# Side-chain swaps in a minibinder against a plant cysteine proteinase inhibitor

The binder covers a largely nonpolar surface of loops and neighbouring strands on its target, a cysteine proteinase inhibitor from a flowering plant. The binder has 69 residues and meets this surface with two helices.

Target sequence: MATLAGGIYDSASQNSSKVEELARFAIDEHNKKANATLELVGVVKVKEQVVAGQMYYLTLEAKESNGEKKLYEAKIWVKPWMDFKELQEFKELDDSLAA

Starting binder: SLNLTPEQIHKIFNMMWMKWEYLEENADSERGRREAKRIFRLLQRFYRRYAEEIEREAERELREEALNQ

All structures and all effects on affinity described here are computed, not measured. Each mutant is made from the current lead, the best design so far, and compared with it. Target residues are marked as such; all others are the binder's.

## 1. W17L/Q44Y/Y47W

Problem. In helix 1, W17 hydrogen-bonds to target G53 and Q54 and touches target P80 and W81. In helix 2, Q44 and Y47 also meet target W81. What does W17L/Q44Y/Y47W do?

Solution. Predicted affinity decreases. The mutant cannot be placed reliably on the target, and no single swap can be blamed.

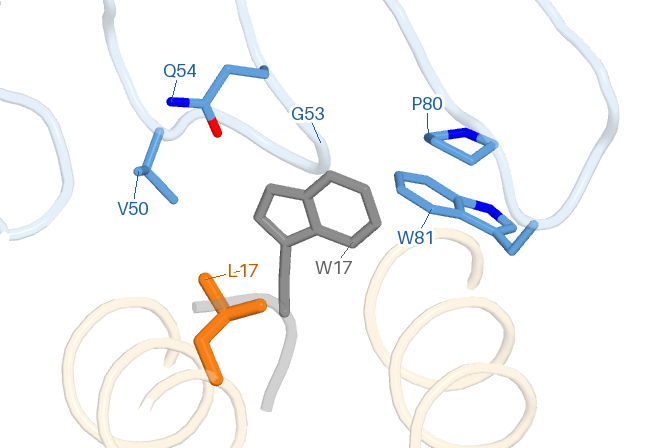
W17L overlaid on the starting pose near target G53, Q54 and W81, with the old side chain gray, the new orange and target residues blue. Throughout, dashed lines are the polar contacts of just the one model drawn; only those that persist from model to model count as bonds in the text.

## 2. F13H/A58S

Problem. F13 in helix 1 lies against target A52 and W81, and A58 in helix 2 against target V51 and W77. How does F13H/A58S fare?

Solution. It decreases predicted affinity and yields no dependable pose. Both swaps add polarity at nonpolar contacts, a plausible cost.

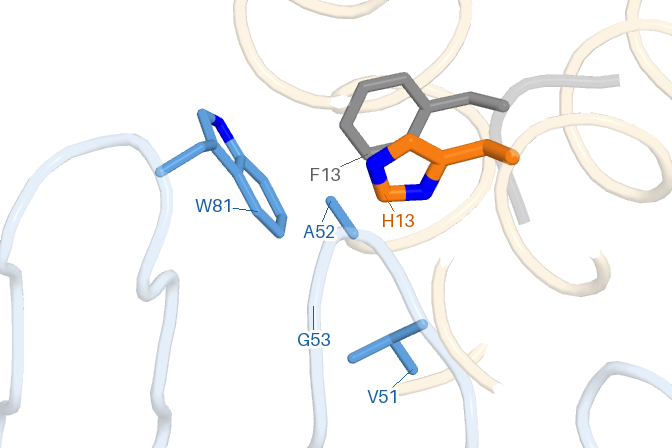
F13H beside target A52 and W81.

## 3. W17T/E55N/L62V

Problem. W17 spans target G53 to W81, while in helix 2, E55 forms a salt bridge with target K79 and L62 touches target V51, M55 and W77. What follows from W17T/E55N/L62V?

Solution. Predicted affinity decreases, and the binding geometry is uncertain. Smaller side chains, the lost charge or both may be responsible.

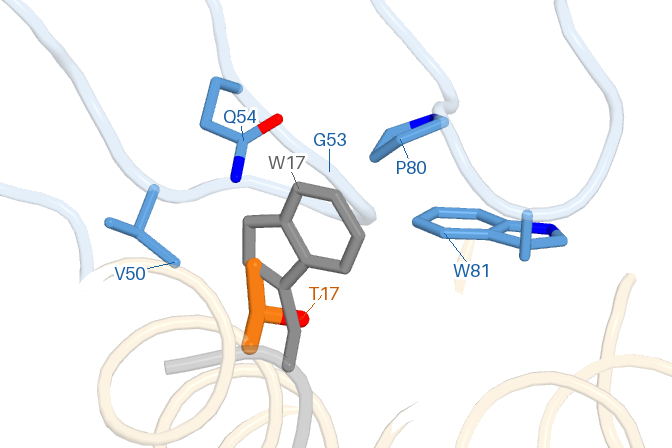
W17T near target G53, Q54 and W81.

## 4. F40V

Problem. F40 in helix 2 rests on target P80 and W81. What does F40V do?

Solution. The swap decreases predicted affinity. No reliable pose emerges, but valine is probably too short to reach those rings.

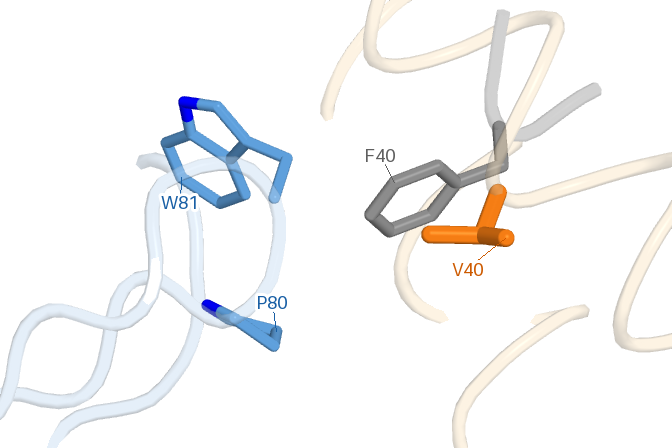
F40V beside target P80 and W81.

## 5. W17F

Problem. W17 hydrogen-bonds to target Q54 and the backbone of target G53. How does W17F fare?

Solution. Predicted affinity increases, and this mutant becomes the current lead. F17 gives up the hydrogen bonds but contacts target V50, G53, Q54, P80 and W81. A well-fitting aromatic ring seems to matter more here than polar bonding.

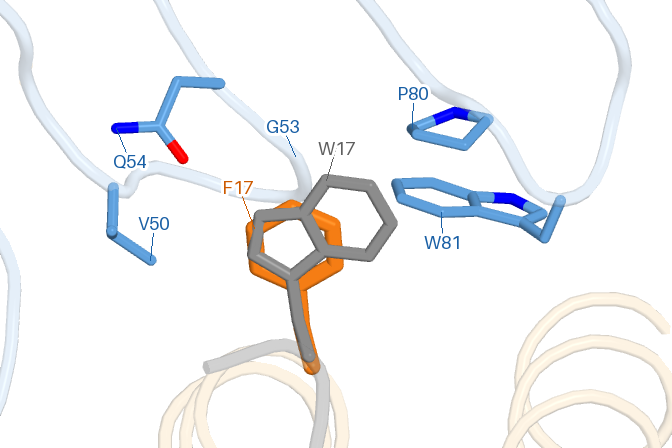
W17F among target V50, G53, Q54, P80 and W81.

## 6. I54M

Problem. I54 in helix 2 touches target A52 in the starting design. What happens with I54M?

Solution. Predicted affinity decreases sharply. Without a trustworthy pose the cause is unclear, though flexible methionine may fill this space less well than branched isoleucine.

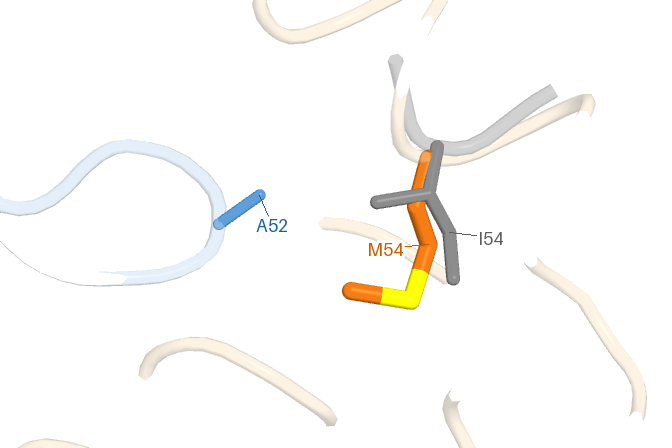
I54M beside target A52.

## 7. E7F/W20V/Q44L

Problem. In helix 1, E7 has no stable target contact and W20 touches target P80; Q44 meets target W81. What does E7F/W20V/Q44L do?

Solution. There is a large decrease in predicted affinity, with no credible placement. Disturbed packing around target P80 and W81 is one possible cause.

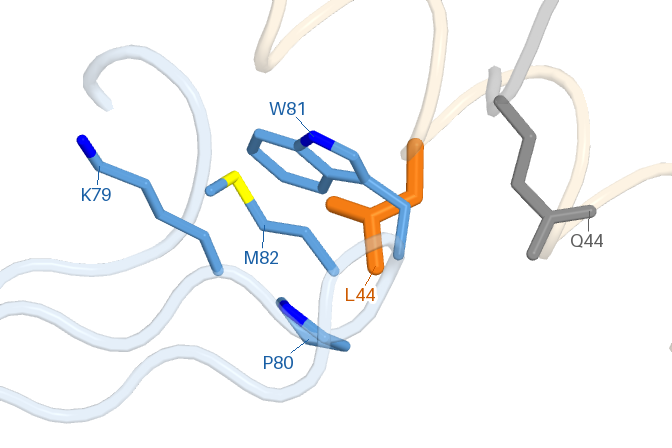
Q44L overlaid on the earlier pose near target P80, W81 and M82.

## 8. E59M/E61N/Q69M

Problem. In helix 2, E59 touches target W77 and E61 grazes target A5, G6 and V51; the terminal Q69 brushes target I8. How does E59M/E61N/Q69M compare?

Solution. Predicted affinity decreases. M59 still meets target W77 and N61 grazes target V51, but M69 has no lasting contact and N14 loses target A5. These small changes do not clearly explain the result.

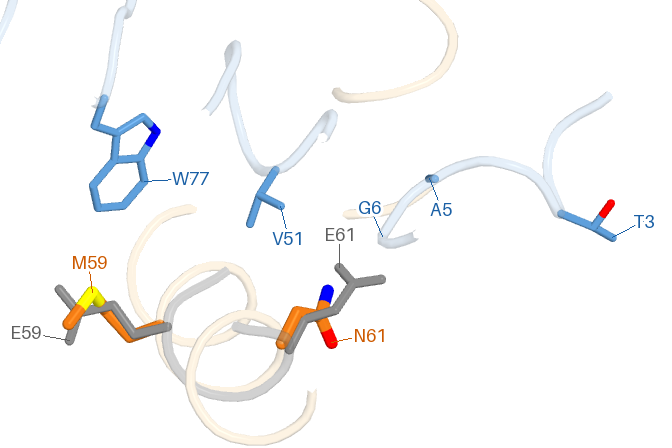
E61N and E59M near target V51 and W77.

## 9. E21Q/E65Y

Problem. E21 in helix 1 sits near target E48, and E65 in helix 2 touches target I8. What follows from E21Q/E65Y?

Solution. The pair increases predicted affinity and is carried forward. Q21 hydrogen-bonds to target Q54 and Y65 contacts target I8 and Y57, although N14 loses target A5. Relief of charge repulsion at position 21 may contribute, but neither swap is tested alone.

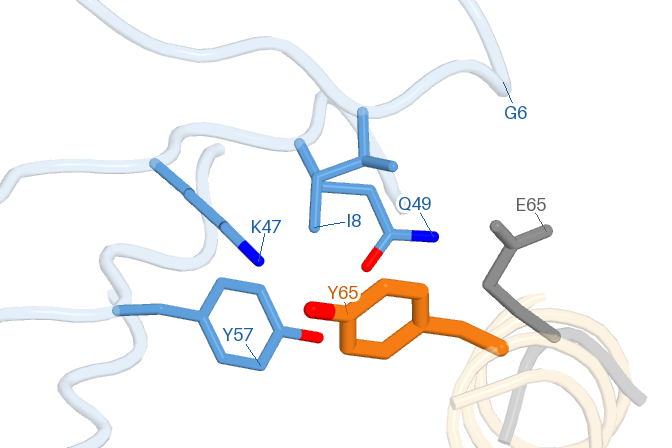
E65Y near target I8, Q49 and Y57.

## 10. E61V

Problem. E61 only skims target G6, Q49 and V51. What does E61V do?

Solution. Predicted affinity increases, so V61 joins the current lead. It settles against target G6 and V51, while Y65 shifts from target Y57 to target G6 and G7. A compact nonpolar group probably suits this uncharged patch better than a carboxylate.

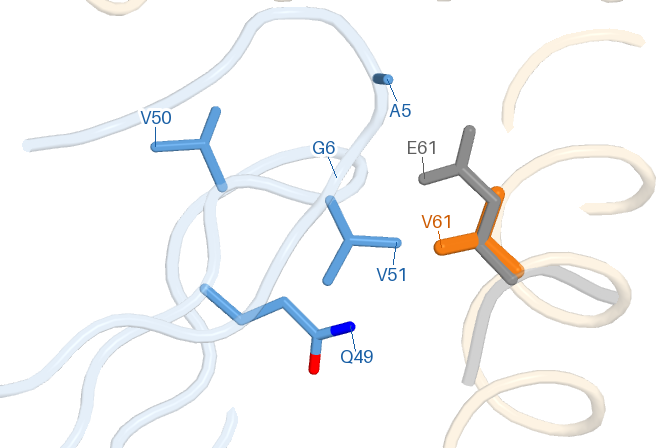
E61V beside target G6, Q49 and V51.

## 11. Y65T

Problem. Y65 now lies along target G6, G7 and I8. What happens with Y65T?

Solution. Predicted affinity decreases steeply, and the pose becomes uncertain. In this background, threonine may be unable to replace the ring's broad contact with the glycines.

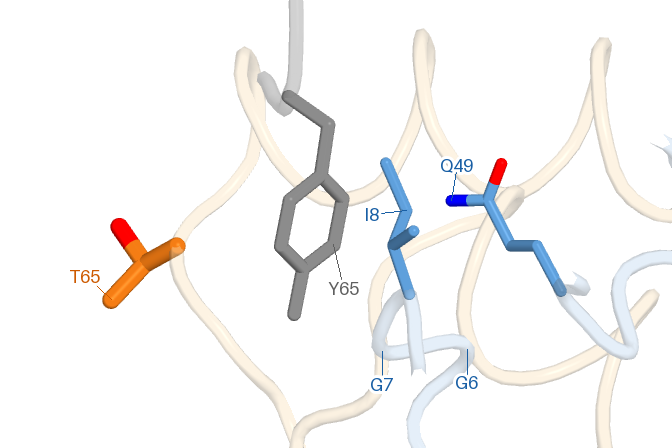
Y65T overlaid on the earlier pose near target G6, G7 and I8.

## 12. H10Y/I39F/Y65E

Problem. H10 in helix 1 touches target V51 and hydrogen-bonds to the target A52 backbone. I39 in helix 2 has no stable target contact, and Y65 covers target G6 to I8. How does H10Y/I39F/Y65E fare?

Solution. Predicted affinity increases, and all three swaps are kept. Y10 touches target V51, F39 stays off the interface, and E65 hydrogen-bonds to target Q49. M18 gains target A5, while M15, E25 and I54 lose their respective interactions with target L4, K18 and A52. This mixed exchange singles out no cause.

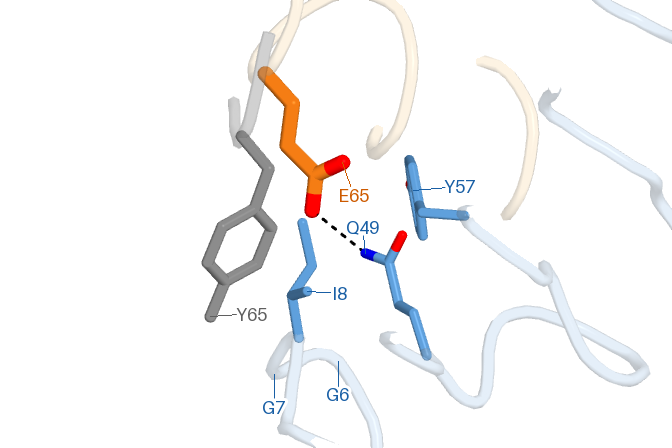
Y65E near target G6, I8 and Q49.

## 13. Y10F/F17Q/Q21T

Problem. Y10 touches target V51, F17 contacts target G53, Q54, P80 and W81, and Q21 hydrogen-bonds to target Q54. What does Y10F/F17Q/Q21T do?

Solution. It greatly decreases predicted affinity. F10 keeps its contact, T21 disengages and F40 loses target P80. Q17 hydrogen-bonds to target G53 and Q54 but leaves target P80 and W81, suggesting that polar bonds cannot replace the ring.

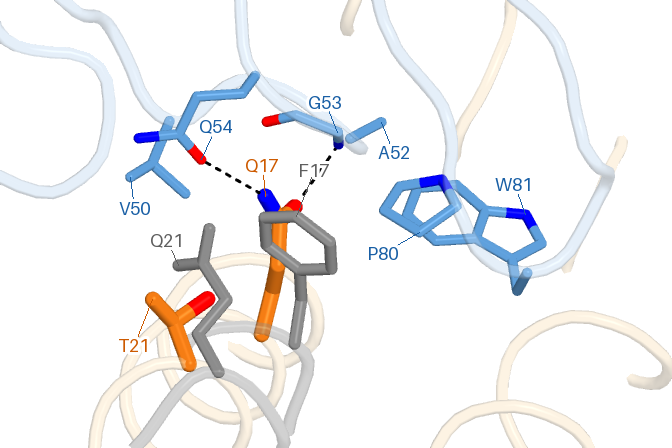
F17Q and Q21T near target G53, Q54 and W81.

## 14. L43F

Problem. L43 in helix 2 grazes target W81. What follows from L43F?

Solution. Predicted affinity is about unchanged, and the current lead keeps L43. F43 and W20 now rest on target W81, but Q21 loses its hydrogen bond and F40 loses target P80. Gains and losses may cancel.

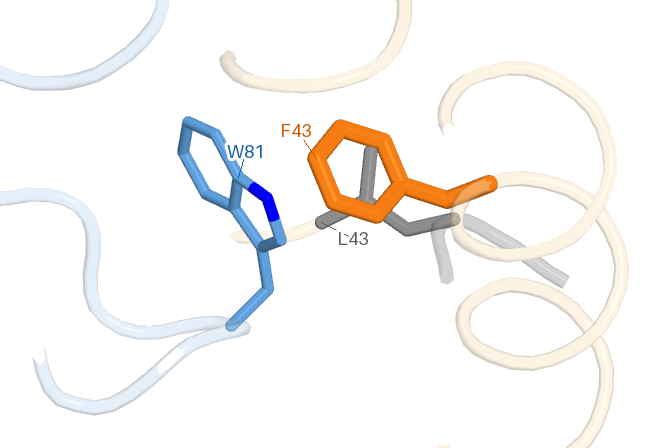
L43F beside target W81.

## 15. F17S/Q44E/L62M

Problem. F17 bridges the target's G53 and W81 loops, Q44 now only brushes target W81, and L62 contacts target V51, M55 and W77. How does F17S/Q44E/L62M compare?

Solution. Predicted affinity decreases by a wide margin. M62 preserves leucine's contacts, but S17 scarcely reaches target W81, E44 disengages and E65 loses its hydrogen bond. Removing the ring at position 17 is the likeliest cause, though it is not isolated.

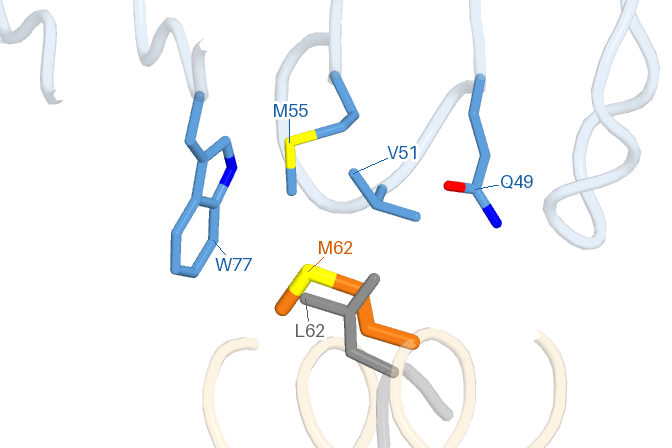
L62M among target V51, M55 and W77.

## 16. M18L/E65T

Problem. M18 in helix 1 touches target L4, A5 and V50, and E65 hydrogen-bonds to target Q49. What happens with M18L/E65T?

Solution. Predicted affinity holds roughly steady, and neither swap is kept. L18 loses target A5, while T65 retains the hydrogen bond and touches target I8. Threonine is costly in mutant 11, so its effect apparently depends on the surrounding sequence.

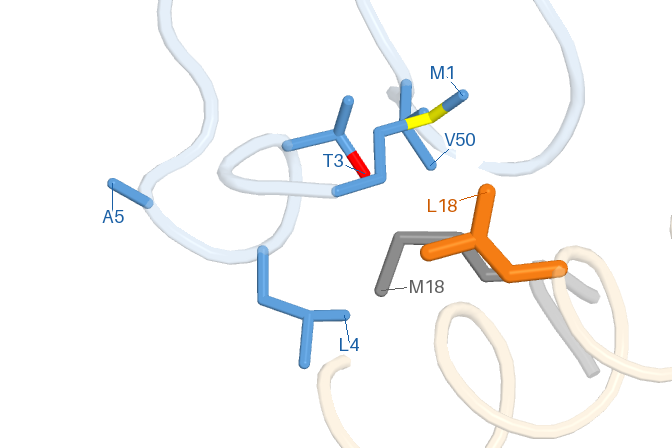
M18L near target L4, A5 and V50.

## 17. F13W

Problem. F13 rests against target A52 and W81. What does F13W do?

Solution. The swap decreases predicted affinity. W13 touches the same residues, so the contacts offer no explanation; the larger ring may fit less comfortably.

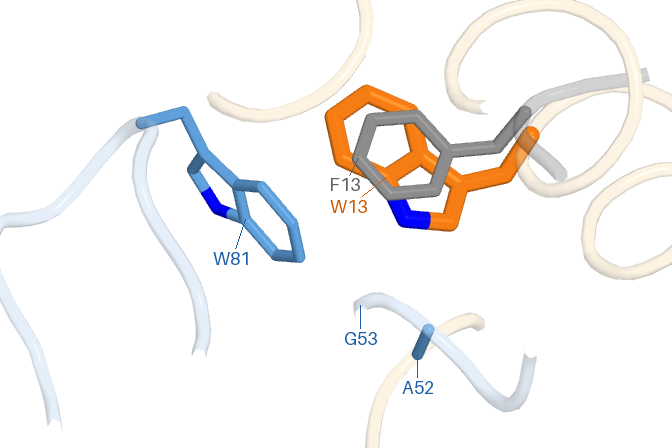
F13W beside target A52, G53 and W81.

## 18. E25L

Problem. E25 in helix 1, once salt-bridged to target K18, now only grazes it. How does E25L fare?

Solution. Predicted affinity stays about level, leaving the current lead in place. L25 makes no lasting contact, and the glutamate probably contributes little by this stage.

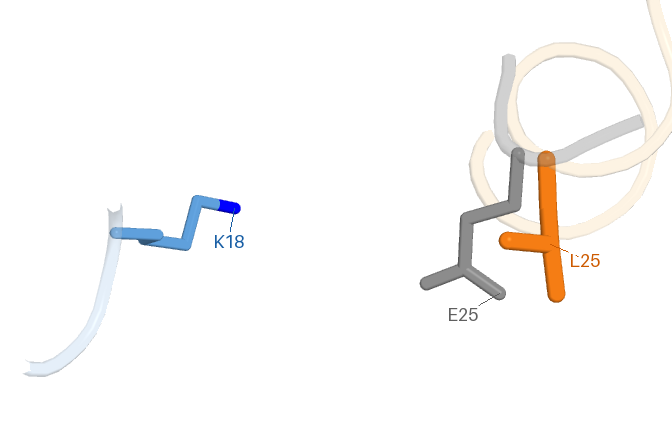
E25L near target K18.

## What this target wants from a binder

The best design is mutant 12, which carries H10Y/W17F/E21Q/I39F/E61V, with position 65 back at glutamate. Its predicted affinity is far above that of the start.

Final binder: SLNLTPEQIYKIFNMMFMKWQYLEENADSERGRREAKRFFRLLQRFYRRYAEEIEREAERVLREEALNQ

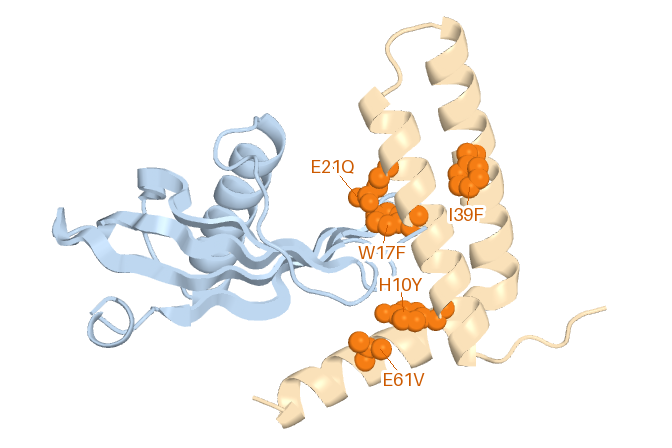
The final complex, with the target pale blue, the binder pale orange and side chains that differ from the start as orange spheres.

The predictions favor an aromatic cluster around target P80 and W81, built from F13, F17, W20, F40 and Y47, with phenylalanine preferred to tryptophan at 13 and 17. They also favor nonpolar side chains along the target's V50, V51 and W77: methionine or perhaps leucine at 18, alanine at 58, valine at 61 and leucine at 62, with Y10 alongside.

Polar contacts complete the modelled interface. N14 bonds to the target A52 backbone, Q21 to target Q54 and E65 to target Q49, while E55 pairs with target K79.

The predictions argue against shrinking F40 or putting methionine at 54. Less directly, since the evidence comes from combined swaps, they disfavor small or polar side chains at 17 and a negative charge at 21. Position 65 needs judging afresh in each background.